# An antibody Fv against the loops of a bacterial RidA family protein

The surface this Fv covers on its target, a bacterial RidA family protein, is almost all loop. One stretch near the N terminus carries several acidic side chains and runs into a small hydrophobic patch of proline and isoleucine. A second presents an arginine between two glycines and a serine.

Target sequence: MARRSIDIEGFEHSNPIPAATRVGPLVMSSITPPFNPGGRSVPDTLEEQIDNLFTHVGKMLEAAGASWDHMAKMTFYVTDPVASRNALNGPWERFFPDPQSRPARHNLQVPDTGGKVLISCTFVAYVED

Starting design: VH: QITLKESGPTLVKPTQTLTLTCTVSGFSVTSAGVNWIRQPPGKALEWLGVILARGKIYYNAAFMSRLTITKDNSKNQVVLTMNNMDPVDTATYYCARDGDGDFAFEMAYWGQGTLVTVSS VL: DIQMTQSPSSLSASVGDRVTITCKASQDIDEYVAWYQQKPGKAPKLLIYDADKRFTGVPDRFSGSGYGTDFTFTISSLQPEDIATYFCQQAYTNLRTFGQGTKLEIK

Structure prediction before any mutation:
Amino acid sequence: MARRSIDIEGFEHSNPIPAATRVGPLVMSSITPPFNPGGRSVPDTLEEQIDNLFTHVGKMLEAAGASWDHMAKMTFYVTDPVASRNALNGPWERFFPDPQSRPARHNLQVPDTGGKVLISCTFVAYVED
Amino acid sequence: QITLKESGPTLVKPTQTLTLTCTVSGFSVTSAGVNWIRQPPGKALEWLGVILARGKIYYNAAFMSRLTITKDNSKNQVVLTMNNMDPVDTATYYCARDGDGDFAFEMAYWGQGTLVTVSS
Amino acid sequence: DIQMTQSPSSLSASVGDRVTITCKASQDIDEYVAWYQQKPGKAPKLLIYDADKRFTGVPDRFSGSGYGTDFTFTISSLQPEDIATYFCQQAYTNLRTFGQGTKLEIK
């Protein structure tokens, strides 16, 4: 069984952790921060941070040979669960427009990690072959 | 105890290729990024590049046309190769490990450095 | 590239003095600045990262502050062993950049 580590340009971990991994049909990510590409800058607003997360996840799916249609679950790690749930609903419905075919979604509150990060995420996707 | 040590020639002739080896102990080159930095005598530090834990490399654009960073995981070594050396490249060369965070770009642990003189 | 400009380029002070060195980034880098001490003939040592966090084992007299483009490194009470050159570094992008250094001497 071949496990393949997946990276995206500009978001390499300093630790020996890939951005995501694929094991057969299963794709799983490491923690995905809301950084602007090429560094550690974090946009000021929750909405901009969410846009960065979806951009990065989209790149990881593509690099894994997957698409948004293969998304099974996204977990969000948030400092404010109510604000995050409200801000996520728009993008959620846009990326997953069929209400009968949406991934699972879960928000977990985490302590403020310092700085400007309001939201980060992980995902699990399943690619049928 | 985390240590890094630079080794290689101390004298290089102009146009020759410099090869320096950073041997590390107390961590694996597969677990953290290792940087190369140089300092011409009496001048500022110049960052040359980094090879990350999983092999991604970033270079200083001013040097990237003649600079190669590689690593040998089994020997726990990072290697700097710099082509077409010139007397202005005379400097102390350091290797240094990134900090402990997931996206740490500060350099927390440094080797002692090795002076490389480029002259005819 | 992000340029880091240090001032002053050199500084002379007495034991016990409060010493301040500044570093200005050519663009907003949030808190992502590091400060290094380099004693004559030695490798640099990391003192401060993320603008205000002391690295392990660094004495309390060393501190840093700032956000955005303007950063300050302070020695609250200068000791004889603090004779060194001090460098700032942006730790904001994958491409690191150092300031030109500040040479600190004891009067």

All the structures and binding outcomes here come from computation, and none has been measured. Numbering is sequential along each chain. Binder residues carry the label VH or VL, and unlabelled residues belong to the target.

At the start, CDR-H2 faces Asp7, Glu9, Glu12 and the patch formed by Pro16, Ile17 and Pro18. CDR-H3 reaches between the two stretches, while the light chain gathers around Arg40 and Ser41.

## 1. VH Arg54 to Glu and VL Ala91 to Ser

Let's begin with VH Arg54 to Glu, paired with VL Ala91 to Ser. The arginine, in CDR-H2, forms a salt bridge with Asp7 and lies against Pro16, Ile17 and Pro18. The alanine, in CDR-L3, only grazes Arg40.

The pair hurts predicted binding badly, and the Fv can no longer be placed with confidence. A carboxylate facing Asp7 is a likely cause, though this variant cannot separate the two substitutions.

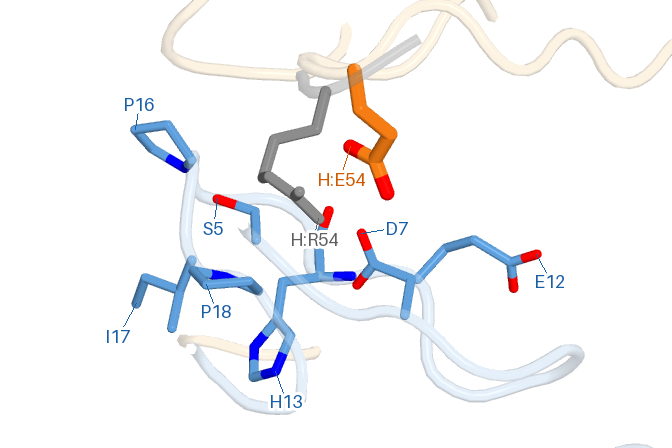
VH Arg54 to Glu near Asp7 and Pro16 through Pro18, with the old side chain gray, the new one orange and target residues blue. Here and below, any dashes link polar atoms that lie close in one sampled model; the text follows the consensus of the predictions, so the two can differ.

## 2. VL Asn94 to Gln

VL Asn94, in CDR-L3, brushes Gly10, Glu12 and Gly38. With Gln in its place, binding is expected to stay about level with the best design so far, which remains the starting one.

The glutamine just reaches Glu12. Elsewhere a few contacts form, and a backbone hydrogen bond from VL Tyr92 to Arg40 goes. The position seems too peripheral for a longer amide to matter.

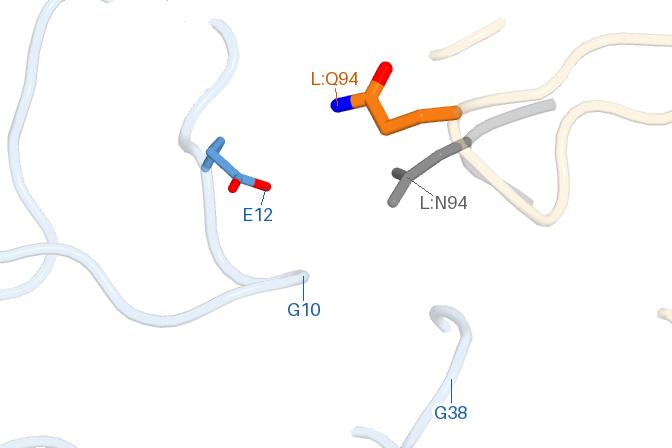
VL Asn94 to Gln, with Gly10, Glu12 and Gly38.

## 3. VH Ala104 to His and VL Tyr32 to Gln

VH Ala104, in CDR-H3, makes a backbone hydrogen bond to Ser14, and VL Tyr32, in CDR-L1, rests against Arg40. Changing them to His and Gln, respectively, decreases the modelled affinity.

The glutamine still meets Arg40, but the histidine loses the Ser14 bond, and neighbouring VH Phe103 comes off Glu12. The larger side chain may unsettle CDR-H3, although either substitution could contribute.

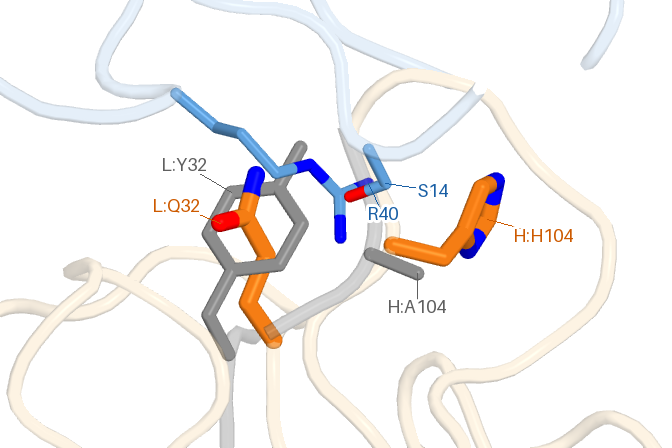
VH Ala104 to His and VL Tyr32 to Gln, with Ser14 and Arg40.

## 4. VH Arg54 to Trp and VH Asp102 to Tyr

Here Trp replaces VH Arg54, the partner of Asp7, and Tyr replaces VH Asp102, which hydrogen-bonds to Ser14 and Asn15 from CDR-H3. So edited, the Fv is predicted to bind far less strongly.

No reliable arrangement of the complex emerges. Both positions trade a charged group for a bulky ring, so lost polar contacts and crowding are plausible at either.

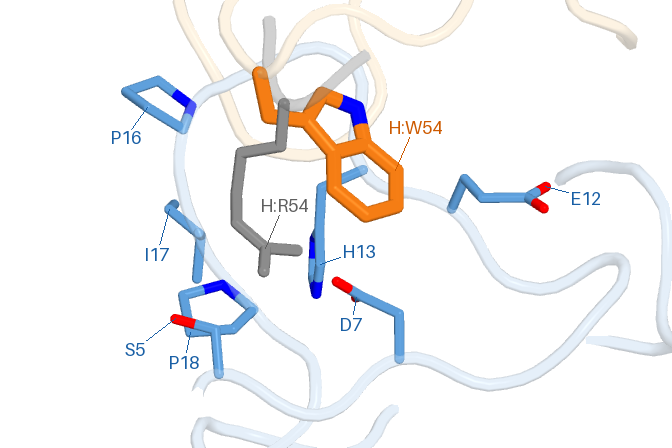
VH Arg54 to Trp, with Asp7, Pro16, Ile17 and Pro18 among the surrounding residues.

## 5. VL Tyr32 to Val

Now take VL Tyr32 to Val, which removes the ring lying against Arg40. It leaves predicted binding essentially unchanged and is not carried forward.

Valine also contacts Arg40, which suggests that a modest nonpolar surface is enough here.

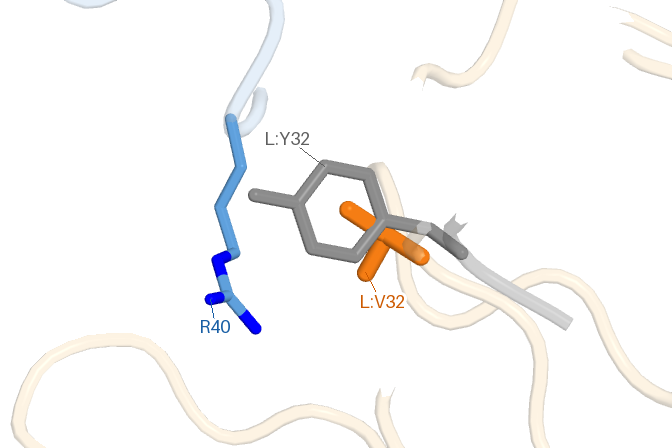
VL Tyr32 to Val beside Arg40.

## 6. VH Ala32 to Ser and VL Tyr92 to Trp

VH Ala32, in CDR-H1, scarcely reaches Ser14. VL Tyr92, in CDR-L3, bonds backbone to backbone with Arg40, and both touches and hydrogen-bonds to Ser41. Once they become Ser and Trp, respectively, binding is expected to fall below that of the best design so far.

The serine stays marginal. The tryptophan leans on Arg40 and Ser41 without either hydrogen bond, while VL Asp50 loses its salt bridge to Arg40 and VH Tyr58 its packing against Glu12. The indole may be too large for this polar site, but it is not tested alone.

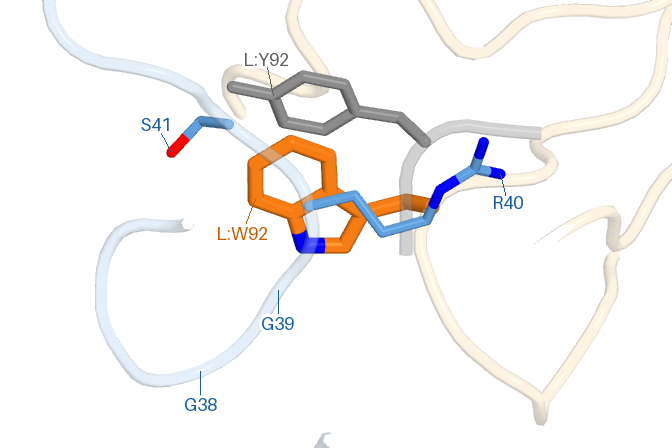
VL Tyr92 to Trp, with the loop from Gly38 to Ser41.

## 7. VH Arg54 to Tyr

This variant changes only VH Arg54, which spans Asp7 and the hydrophobic patch. Tyrosine there sharply decreases the computed affinity.

The complex has no dependable pose, and this time the loss belongs to one substitution. A ring could in principle cover the prolines, but it cannot supply the positive charge and flexible reach that probably suit Asp7.

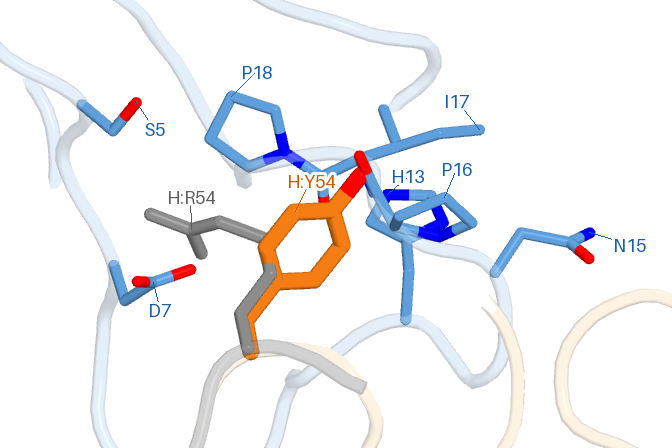
VH Arg54 to Tyr laid onto the earlier design's pose, near Asp7 and Asn15 through Pro18.

## 8. VH Arg54 to Tyr and VL Tyr92 to Phe

The same substitution opposite Asp7 now comes with VL Tyr92 to Phe, which removes a hydroxyl from the residue contacting Ser41. With both, the Fv is expected to bind much less strongly.

Again its placement is uncertain. The heavy-chain substitution is enough to account for that, so we learn little about the phenylalanine.

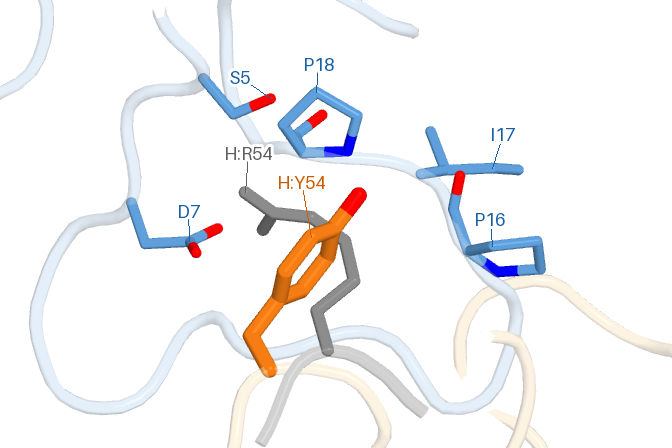
VH Arg54 to Tyr, with Ser5, Asp7, Pro16, Ile17 and Pro18.

## 9. VH Lys56 to Asn

Consider VH Lys56 to Asn in CDR-H2, where the lysine forms a salt bridge with Glu9 and runs alongside Glu12. The substitution hurts predicted binding.

Asparagine stays against Glu12 and hydrogen-bonds to it, but the salt bridge is gone, and VH Arg54 slips off Pro16 and Ile17. A short neutral amide seems a poor replacement for a cation facing two glutamates.

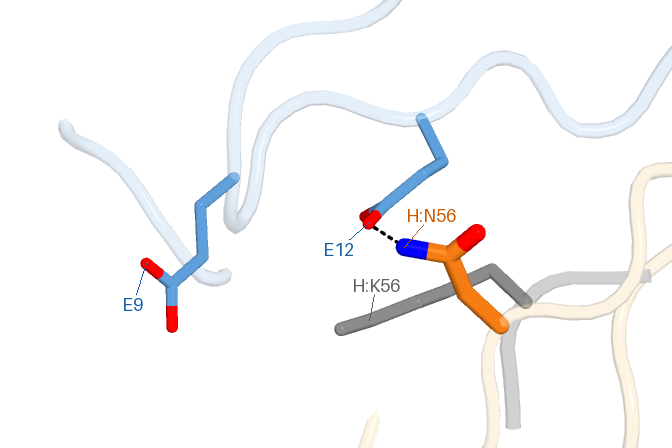
VH Lys56 to Asn, with Glu9 and Glu12.

## 10. VH Tyr58 to Thr

VH Tyr58, also in CDR-H2, sits against Glu12 and hydrogen-bonds to it. With Thr there, binding is expected to roughly match the best design so far, and the tyrosine stays.

Threonine makes no lasting target contact. Among other shifts, VH Lys56 moves its salt bridge from Glu9 to Glu12, which may compensate.

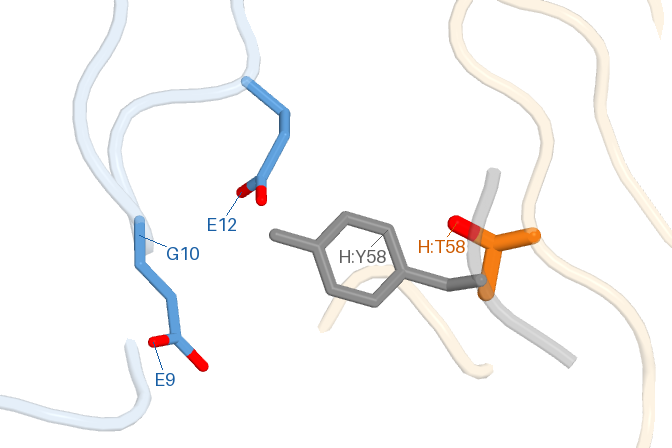
VH Tyr58 to Thr, with Glu9, Gly10 and Glu12.

## 11. VL Tyr92 to Asp

VL Tyr92 holds Arg40 through its backbone and also engages Ser41. Changing it to Asp increases the predicted affinity, making this the best design so far.

The aspartate keeps the backbone bond and adds hydrogen bonds to the main chain of Arg40 and Ser41, while VL Asp30 settles against Ser41. A small carboxylate is well suited to accepting bonds from a loop's backbone amides, and the nearby positive charge probably helps.

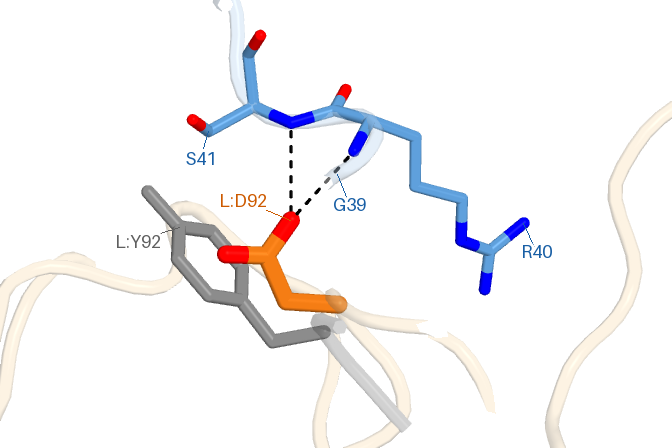
VL Tyr92 to Asp, with Gly39, Arg40 and Ser41.

## 12. VH Phe103 to Tyr

VH Phe103, in CDR-H3, nestles among Glu12, His13, Pro33 and Phe35, with a backbone hydrogen bond to Arg40. If it becomes Tyr, the Fv is predicted to bind more strongly, so this substitution joins VL Asp92.

The ring keeps the same partners, and its own contacts do not explain the gain. Next door, VH Asp102 picks up packing and a backbone hydrogen bond with His13 while losing its bond to Asn15, so the loop may seat a little differently.

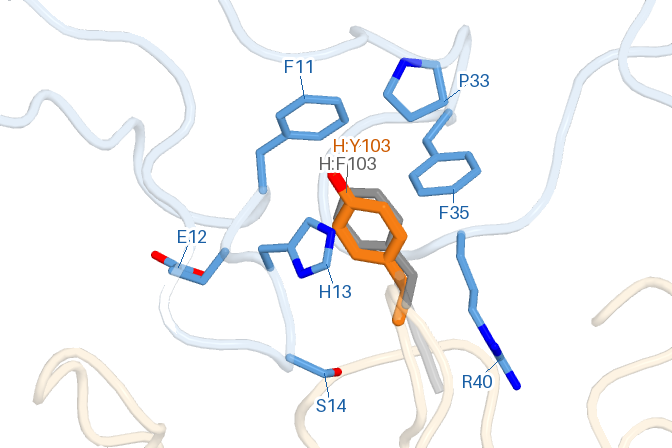
VH Phe103 to Tyr, with Phe11 through Ser14, Pro33, Phe35 and Arg40.

## 13. VH Gly99 to Asn and VH Phe105 to Arg

Let's turn to two CDR-H3 substitutions, VH Gly99 to Asn and VH Phe105 to Arg. The glycine has no persistent target contact, and the phenylalanine lies against Arg40. Together the substitutions help predicted binding, and both are kept.

The new side chains offer no obvious reason: the asparagine stays clear of the target, and the arginine brings a like charge close to Arg40. However, backbone hydrogen bonds appear from VH Gly101 to Asn15 and from VH Tyr103 to Ser14. The loop may fit better, with nearby acidic residues easing the repulsion, but neither substitution can be credited alone.

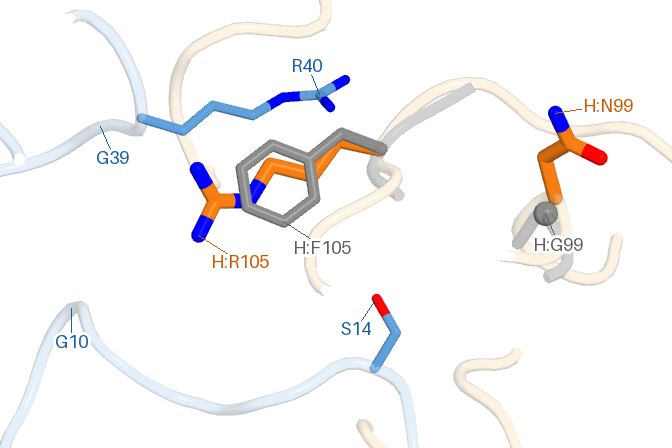
VH Phe105 to Arg and VH Gly99 to Asn, with Gly10, Ser14, Gly39 and Arg40.

## 14. VH Arg54 to Pro

VH Arg54 still pairs with Asp7 and covers Pro16, Ile17 and Pro18. Once it becomes Pro, binding is expected to decrease relative to the best design so far.

Proline gives up all those contacts and meets only Glu12, which probably explains the loss. The complex does keep a pose, perhaps because the accumulated substitutions support it elsewhere.

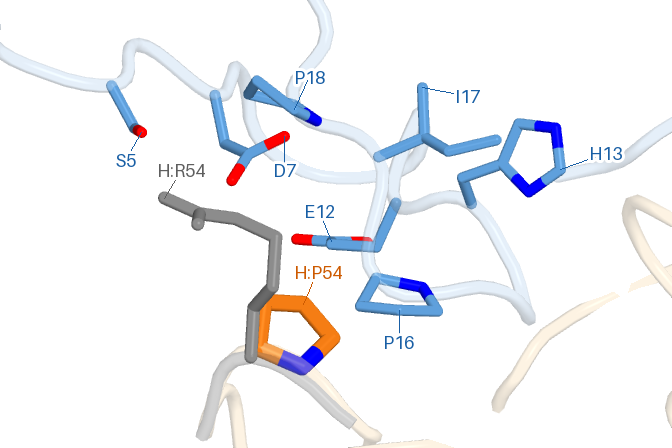
VH Arg54 to Pro, with residues including Asp7, Glu12 and Pro16 through Pro18.

## 15. VL Tyr32 to Gln and VL Ala91 to Asp

Both positions meet Arg40, VL Tyr32 by packing and VL Ala91 now through a backbone hydrogen bond. Substituting Gln and Asp, respectively, lowers the modelled affinity, and neither is kept.

The glutamine adds a hydrogen bond to Arg40 and the aspartate a salt bridge, but Arg40 loses its bridges to VH Glu106 and VL Asp50. The new partners seem to compete with the existing ones, though their separate effects are unknown.

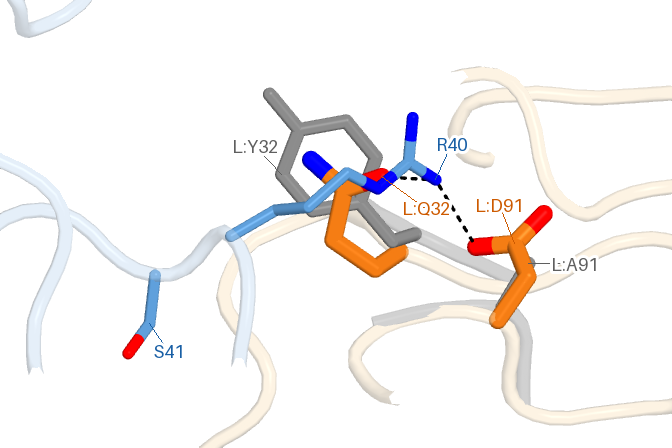
VL Tyr32 to Gln and VL Ala91 to Asp, with Arg40 and Ser41.

## What this target wants from a binder

The best design overall is variant 13, carrying VL Tyr92 to Asp, VH Phe103 to Tyr, VH Gly99 to Asn and VH Phe105 to Arg. It is predicted to bind far better than the start, with a confidently modelled interface.

Final design: VH: QITLKESGPTLVKPTQTLTLTCTVSGFSVTSAGVNWIRQPPGKALEWLGVILARGKIYYNAAFMSRLTITKDNSKNQVVLTMNNMDPVDTATYYCARDNDGDYAREMAYWGQGTLVTVSS VL: DIQMTQSPSSLSASVGDRVTITCKASQDIDEYVAWYQQKPGKAPKLLIYDADKRFTGVPDRFSGSGYGTDFTFTISSLQPEDIATYFCQQADTNLRTFGQGTKLEIK

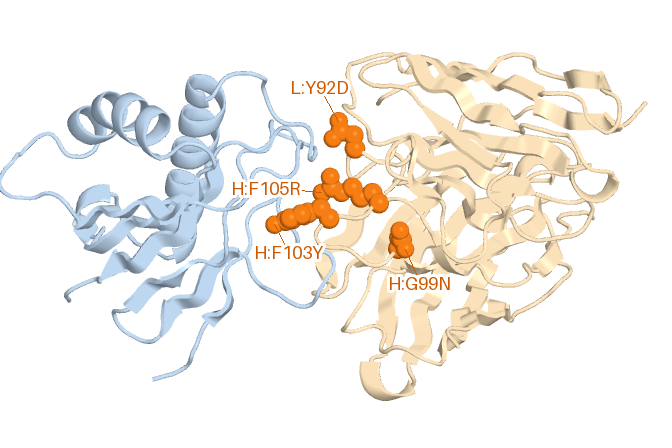
The final complex, with the target pale blue, the binder pale orange and side chains that differ from the start as orange spheres.

Against the acidic stretch, the predictions favor long, positive side chains: VH Arg54 for Asp7 and the hydrophobic patch, and VH Lys56 for Glu9 and Glu12. In the middle, they favor VH Tyr103 against His13, Pro33 and Phe35, in a CDR-H3 whose backbone bonds to His13 through Asn15. VH Asn99 and VH Arg105 are supported only as a pair. At Arg40 and Ser41, they favor a small acceptor, VL Asp92, with VL Asp50 and VH Glu106 holding the target's arginine.

There is some latitude at VL positions 32 and 94 and VH position 58, where Val, Gln and Thr, respectively, change little. The predictions argue against replacing either CDR-H2 cation, VH Arg54 above all. On the weaker evidence of paired substitutions, they also discourage extra bulk at VH position 104 or VL position 92, and new partners for Arg40 that displace those it already has.